User: How can a binder cover exposed hydrophobic side chains while also suiting the charged and polar groups around them? That is the problem at this site on a tetratricopeptide repeat protein.

The target is: MQNWEDIYLEAEEAIRNANYLQAKQLLENIILEEPSTAQAHNSLGWLYRTQFDDYTRAENHYKAAIKSNPQYPHAYINLIVLYTNLEEWDKAREVADKAIIRPLVDKSLINYRLGIIEEYAQNFEEAINYYKKAIKLCLNFDSIEDYKRAIGNCEYKATL

The starting minibinder is: GYRKITEAEEMIFDSVFSIVLENLGVSDRSSPEARAAFDDIMRRHGSQYSEEEKTRLFRLLRAN

Structure prediction before any mutation:
């Protein structure tokens, strides 16, 4: 007798073993029985983006993950990453604005992503401000060093 | 008004619908086979959708 959590663990194992078609089918089986399972939608979004190169299906599943559970934090980050990879900057910003108010979302990481969006737009002062916010909220030393480097890069770019 | 998130609800239903159609080998959403699958999904999962959402889900039979 399997519930969706057991099937989800099998899908994670399949992903670790690079059995991506098996993982896809297991995650789809979860969705067929429990359509509002955020974890399954999020993992399918990841598979479509990284392994199957179907960015429309990736987007739709990340959105379905958020709808299934608005408190599920990973889908917000993954959707922002998808939109920045697609250079859909307005969409990425819209998702980031929704994500920043969610209690369980890593706000340091959201501010970092907002910094990247503004840096691409060549809004270097705004980007620096976001990177500083990311540092202020961050507890991970390696991430802080990355964010300090991003600030330095923006300061240099602003002189050109 | 407050029901502006219907695209997300439609995406959840369409995710199930698309999976079922793929498993059945059905490519024509207007076919009797697609309608039967739609009706079965609605029977099994329809209680999670508002009446307005159910009406909007009808669109899924016209496209793809």
């Amino acid at each position: 007798m399997q519930n969706w959590e057991d099937i989800y663990l099998e899908a994670e194992e399949a992903i670790r073993n690079a059995n991506y078609l098996q993982a896809k089918q297991l995650l789809e089986n979860i969705i067929l029985e429990e359509p509002s399972t955020a974890q399954a939608h999020n993992s399918l979004g990841w598979l479509y983006r990284t392994q199957f190169d179907d960015y429309t299906r990736a987007e739709n599943h990340y959105k379905a993950a958020i709808k299934s559970n608005p408190q599920y934090p990973h889908a917000y980050i993954n959707l922002i990453v998808l939109y920045t990879n697609l250079e859909e900057w307005d969409k990425a910003r819209e998702v980031a604005d929704k994500a920043i108010i969610r209690p369980l979302v890593d706000k340091s990481l959201i501010n970092y992503r907002l910094g990247i969006i503004e840096e691409y737009a060549q809004n270097f002062e705004e980007a620096i401000n976001y990177y500083k916010k990311a540092i202020k909220l961050c507890l991970n030393f390696d991430s802080i060093e990355d964010y300090k480097r991003a600030i330095g890069n923006c300061e240099y770019k602003a002189t050109l | 008004g407050y029901r502006k998130i219907t695209e997300a609800e439609e995406m959840i239903f369409d995710s199930v619908f698309s999976i079922v159609l793929e498993n059945l080998g059905v490519s024509d959403r207007s076919s009797p086979e697609a309608r039967a699958a739609f009706d079965d999904i609605m029977r099994r999962h329809g209680s999670q959708y508002s009446e307005e959402e159910k009406t909007r889900l009808f669109r899924l039979l016209r496209a793809n």

Model: The binder lays its first helix across the site, with some help from its second. All structures and binding effects here are predictions from computed interfaces, not measurements. Each variant is compared with the baseline, the best design so far.

User: Binder Glu22 forms a salt bridge with target Lys24, near the like-charged Glu28. Binder His45 hydrogen-bonds to the backbone of target Leu32 and touches Glu33 and Pro35. What about Glu22 to Phe with His45 to Asn?

Model: The variant ranks lower and has no reliable pose. Losing the salt bridge or the histidine's contacts could be responsible.

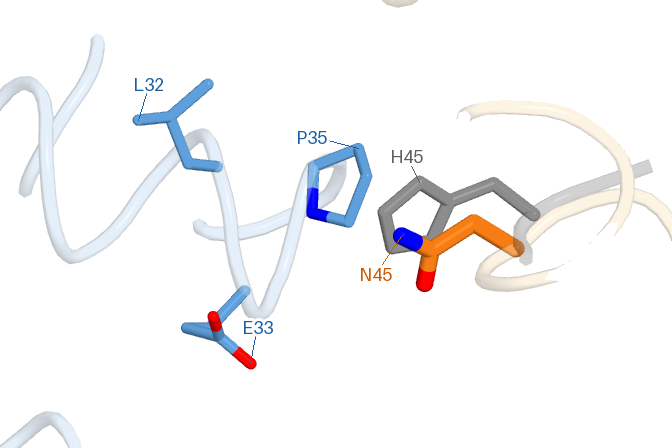
His45 to Asn is shown with the old side chain gray, the new one orange, and target Leu32, Glu33 and Pro35 blue. These views use one predicted model apiece and draw its polar contacts as dashes; some don't hold up in repeat predictions, and the text doesn't count them.

User: Binder Val16 rests against target Ile31 and Pro35. How does Val16 to Phe fare?

Model: It is predicted to be damaging. The binding geometry becomes uncertain, perhaps because the ring is too bulky here.

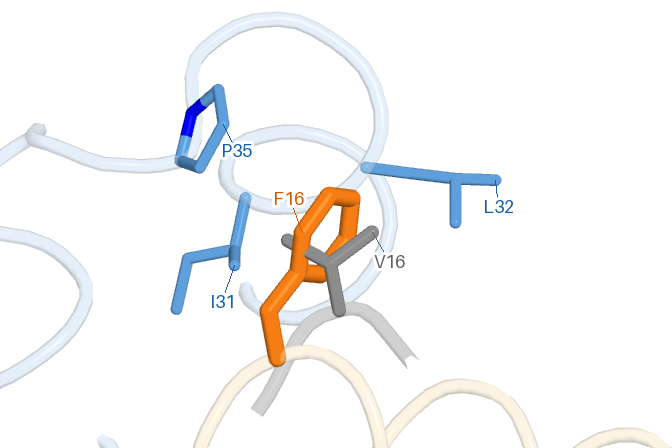
Val16 to Phe appears beside target Ile31, Leu32 and Pro35.

User: Binder Ile12 touches target Pro35, Ala64 and Lys67. What about Ile12 to Leu, plus Glu22 to Gln at the salt bridge?

Model: This scores below the baseline, with no dependable placement. Altered branching or the lost charge may explain it.

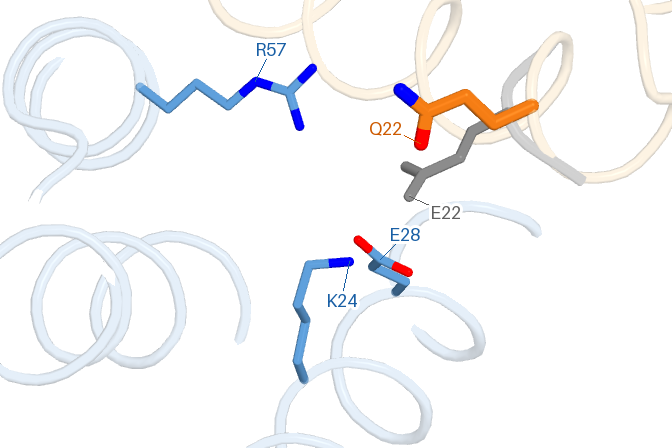
Glu22 to Gln is overlaid on the baseline pose near target Lys24, Glu28 and Arg57.

User: And Val16 to Glu with Arg44 to Leu? The valine meets hydrophobic surface, while the arginine only grazes target Leu32 and Glu33.

Model: The pair ranks lower, and its contacts are unresolved. Pressing a carboxylate against nonpolar surface is plausibly costly, though either change could contribute.

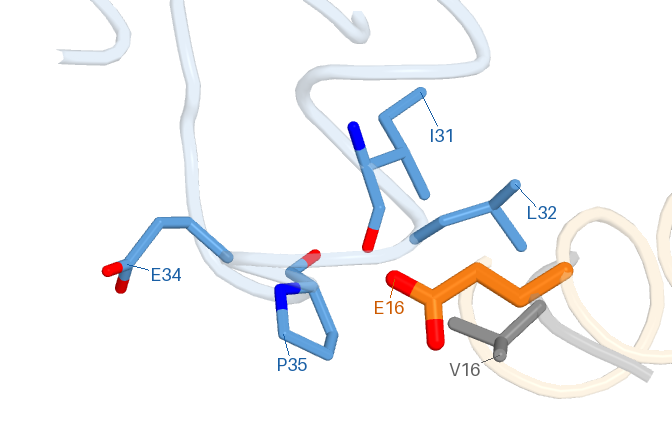
Val16 to Glu is overlaid on the baseline pose near target Ile31, Leu32, Glu34 and Pro35.

User: Binder Glu9 forms a salt bridge with target Lys67, and binder Val20 brushes target Leu32. What of Glu9 to Asn with Val20 to Ile?

Model: They are predicted to be tolerated, ranking about level, so the baseline stays. Asn9 has no persistent contact, while Ile20 settles against target Leu32 and binder Met11 reaches target Ala64. These effects may cancel, or each may be minor.

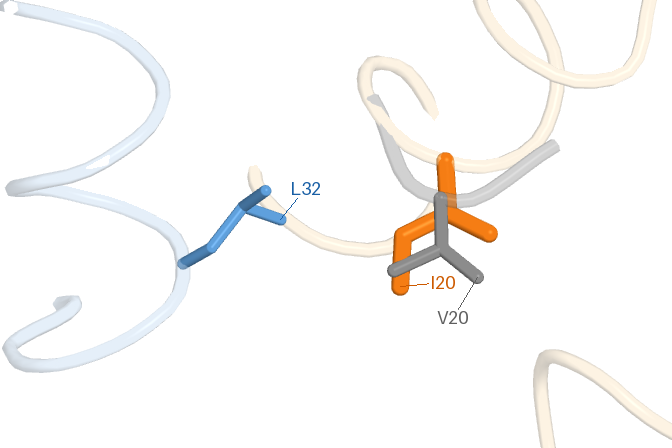
Val20 to Ile appears beside target Leu32.

User: Binder Ile19 lies against target Glu28, Ile31 and Leu32. What does Ile19 to Leu do?

Model: It scores below the baseline and cannot be placed confidently. Since the two residues are isomers, shape probably matters here.

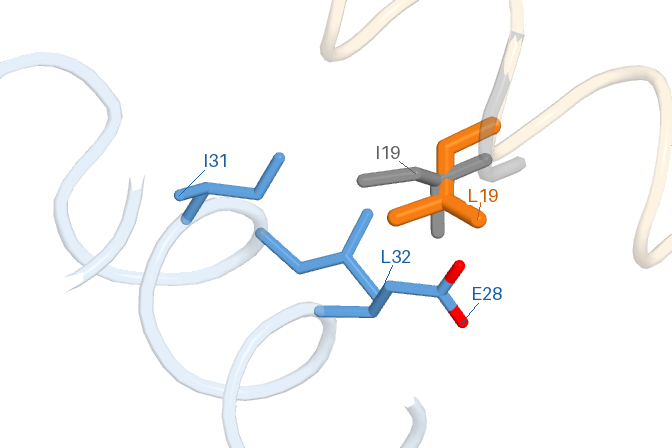
Ile19 to Leu is shown with target Glu28, Ile31 and Leu32.

User: Binder Ser15 only skims target Ile31, His41 and His61. How about Ser15 to Asn?

Model: That is predicted to be damaging, and no clear pose emerges. The amide might shed water without finding hydrogen-bond partners.

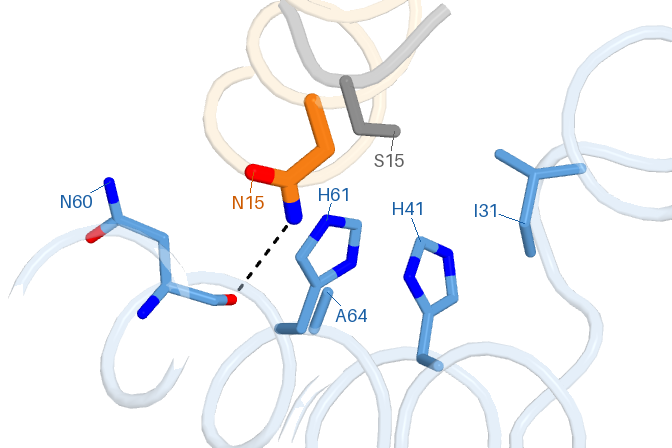
Ser15 to Asn appears among target Ile31, His41, Asn60, His61 and Ala64.

User: What about Ile19 to Val with Glu22 to Tyr, at the positions touching target Ile31 and Lys24 respectively?

Model: The variant ranks lower, with its placement uncertain. Valine offers less hydrophobic surface and tyrosine cannot keep the salt bridge, so either could matter.

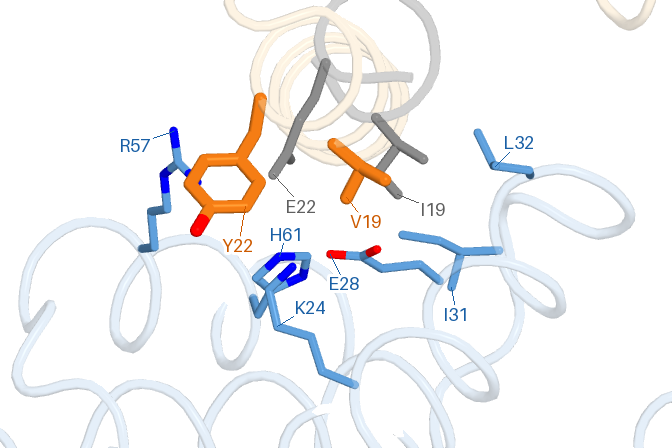
Ile19 to Val and Glu22 to Tyr are shown with target Lys24, Glu28, Ile31 and Leu32.

User: Binder Ile5 sits in a loop without lasting target contact. How does Ile5 to Tyr fare with His45 to Val, at the backbone hydrogen bond?

Model: It scores about even, and neither change is kept. Tyr5 stays unengaged, and Val45 touches target Glu33 and Pro35 without the hydrogen bond. Binder Glu22 loses its salt bridge, while binder Phe13 reaches target Pro35, possibly compensating.

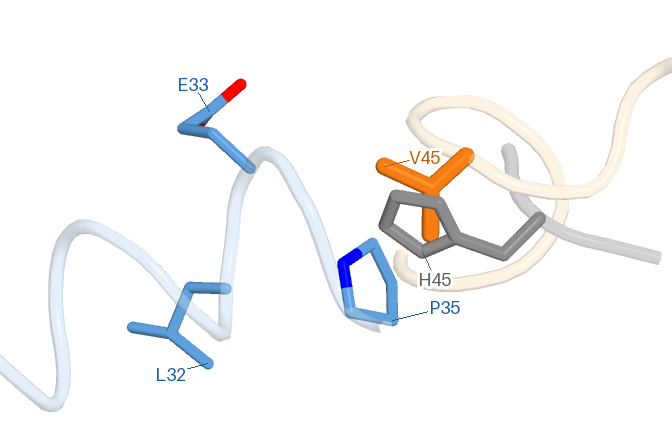
His45 to Val appears beside target Leu32, Glu33 and Pro35.

User: Binder Met11 contacts target Asn60 and Lys63, and Gln48, in a binder loop, grazes target Ser36. What about Met11 to Leu with Gln48 to Glu?

Model: This ranks far higher and becomes the baseline. Leu11 keeps the same partners and Glu48 has no stable ones, so the contacts do not explain the gain. The less flexible leucine may be cheaper to fix in place, but its effect is not isolated.

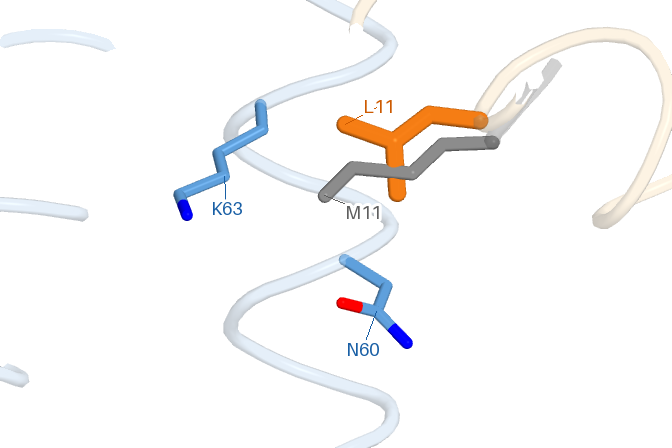
Met11 to Leu is shown with target Asn60 and Lys63.

User: And Val16 to Pro with Ile19 to Val? The valine now touches target Pro35, and the isoleucine target Glu28, Ile31 and Leu32.

Model: The variant scores far below the new baseline and lacks a credible pose. Proline likely disrupts the helix, and shortening residue 19 may add to the cost.

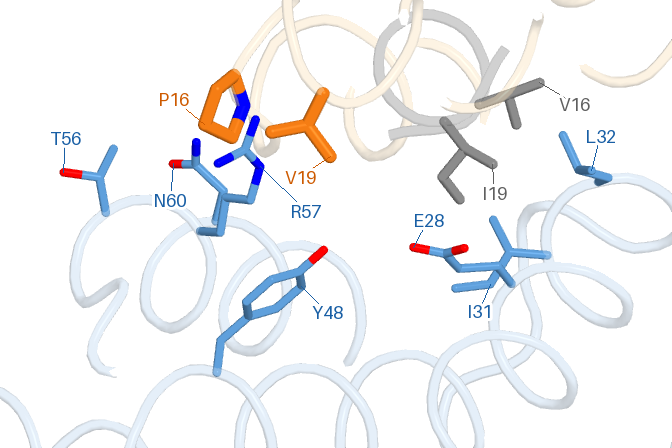
Val16 to Pro and Ile19 to Val are overlaid on the baseline pose near target Glu28, Ile31 and Leu32.

User: Binder Leu11 meets target Asn60 and Lys63, and binder Ile12 meets target Pro35 and Lys67. What of Leu11 to Tyr with Ile12 to Met?

Model: Together they are predicted to be severely damaging, leaving the interface undefined. Tyrosine may crowd the site, or methionine may fit less snugly than isoleucine.

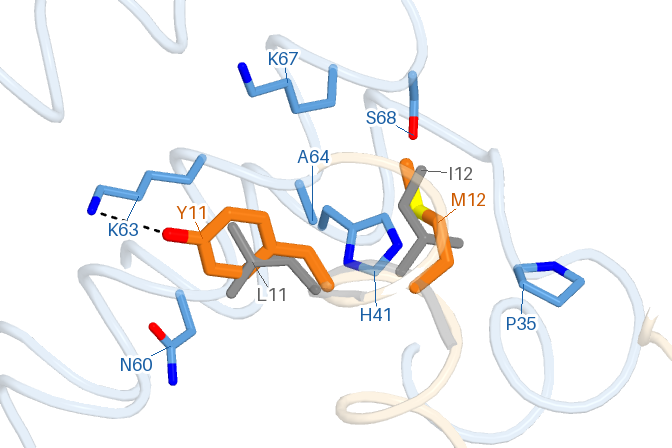
Leu11 to Tyr and Ile12 to Met appear among target Pro35, Asn60, Lys63, Ala64 and Lys67.

User: How about Leu11 to Met at that same contact, with Tyr2 to Met in a loop that makes no regular target contact?

Model: It ranks lower. Met11 touches target Lys63 and Lys67 but misses Asn60, and Met2 remains unengaged. This suggests leucine suits position 11 better, although the loop change could contribute.

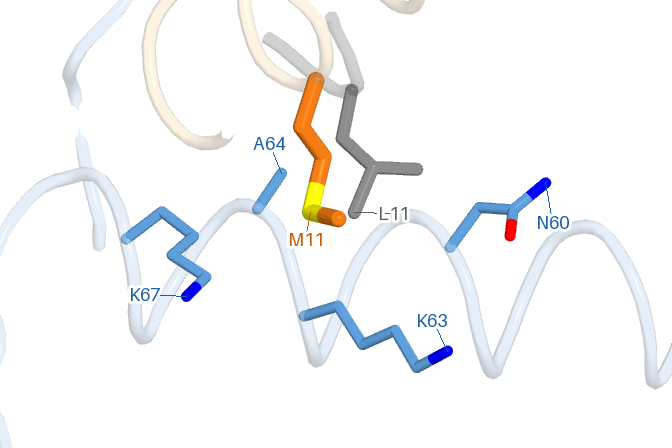
Leu11 to Met is shown with target Asn60, Lys63, Ala64 and Lys67.

User: What does Ser15 to Leu do, where serine lightly contacts target Ile31, His41 and His61?

Model: It is predicted to be strongly advantageous and is carried forward. Leu15 nestles against target Asn60 and His61, and binder Leu11 gains target Ala64. Leucine probably fills space that serine leaves empty. Given the asparagine result, the added bulk apparently needs to be nonpolar.

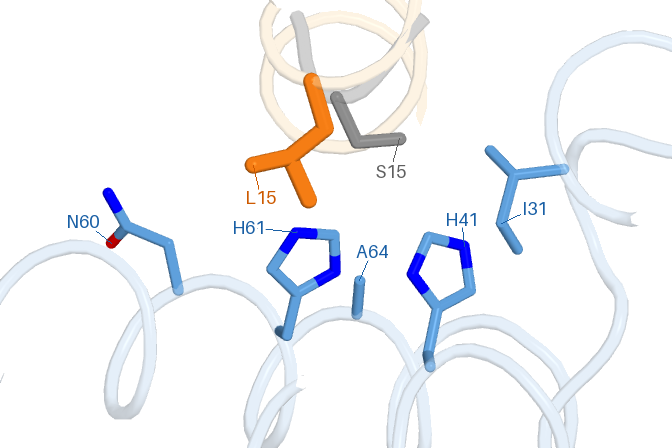
Ser15 to Leu appears among target Ile31, His41, Asn60, His61 and Ala64.

User: Binder Ser18 has no consistent partner, and binder Asn23 brushes target Leu32. What about Ser18 to Glu with Asn23 to Arg?

Model: The variant scores above the baseline and replaces it. Glu18 lies against target Arg57, forming a salt bridge. Arg23 pairs with target Glu28, hydrogen-bonds to Asn29 and the Gln25 backbone, and rests on Leu32. Complementary charges probably help, though the credit cannot be divided.

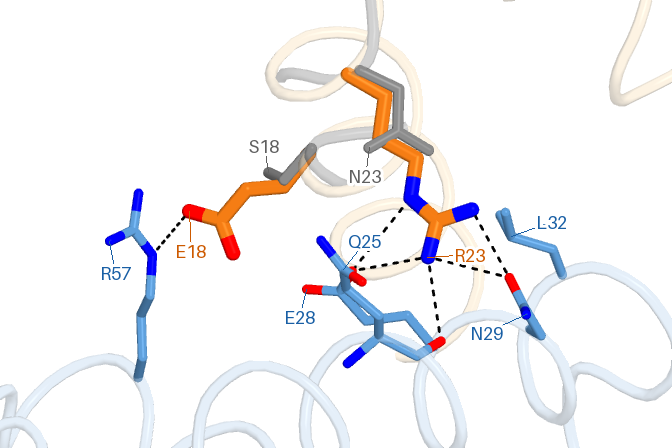
Ser18 to Glu and Asn23 to Arg are shown with target Gln25, Glu28, Asn29, Leu32 and Arg57.

User: And Arg23 to Leu within that polar network, with Val20 to Ile where valine grazes target Leu32?

Model: This ranks lower. Ile20 makes fuller contact with target Leu32, but Leu23 only skims it and the polar bonds disappear. Since Ile20 is tolerated in another pairing, losing arginine is the likelier cause.

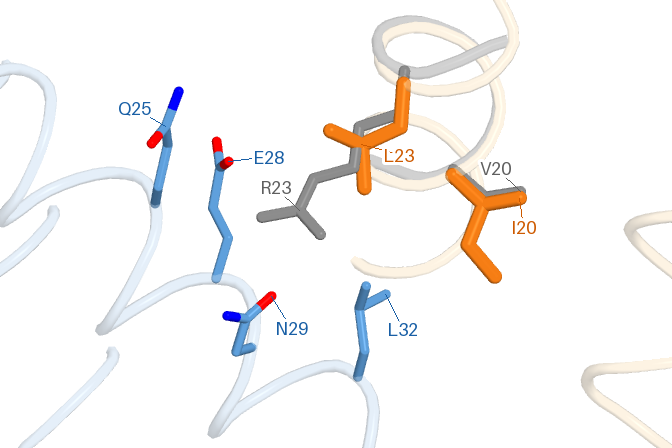
Arg23 to Leu and Val20 to Ile appear beside target Gln25, Glu28, Asn29 and Leu32.

User: Which design ranks highest overall?

Model: The one carrying Met11 to Leu, Ser15 to Leu, Ser18 to Glu, Asn23 to Arg and Gln48 to Glu. It scores far above the start, with a confidently predicted interface.

Its sequence is: GYRKITEAEELIFDLVFEIVLERLGVSDRSSPEARAAFDDIMRRHGSEYSEEEKTRLFRLLRAN

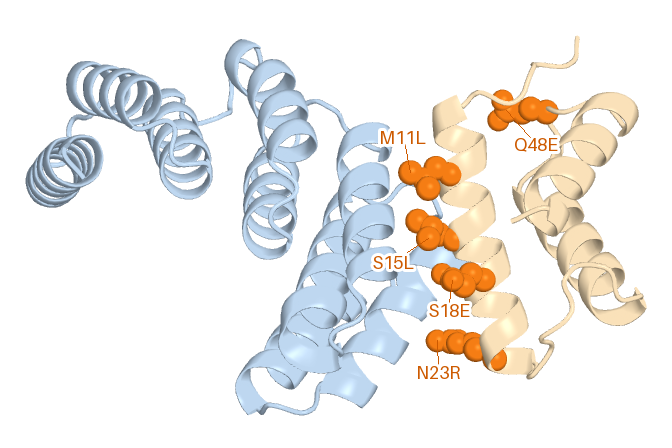
The final complex shows the target pale blue and the binder pale orange, with side chains that differ from the start as orange spheres.

User: What does this target want from a binder?

Model: The predictions favor an aliphatic stripe along the first helix. Leu11 and Leu15 cover the surface around target Asn60, Ile12 and Val16 meet target Pro35, Ala8 meets target Lys67, and Ile19 fits against target Ile31 and Leu32.

Beside that stripe they favor complementary charges: Glu18 for target Arg57, Glu22 for target Lys24, and Arg23 for target Glu28 and its polar neighbors. Binder His45 adds contacts from the second helix, though a variant with valine there is tolerated.

They disfavor asparagine at binder position 15, phenylalanine at 16 and leucine at 19. Paired changes also suggest, less firmly, avoiding tyrosine at 11, glutamate or proline at 16, valine at 19, and replacement of Ile12, Glu22 or Arg23.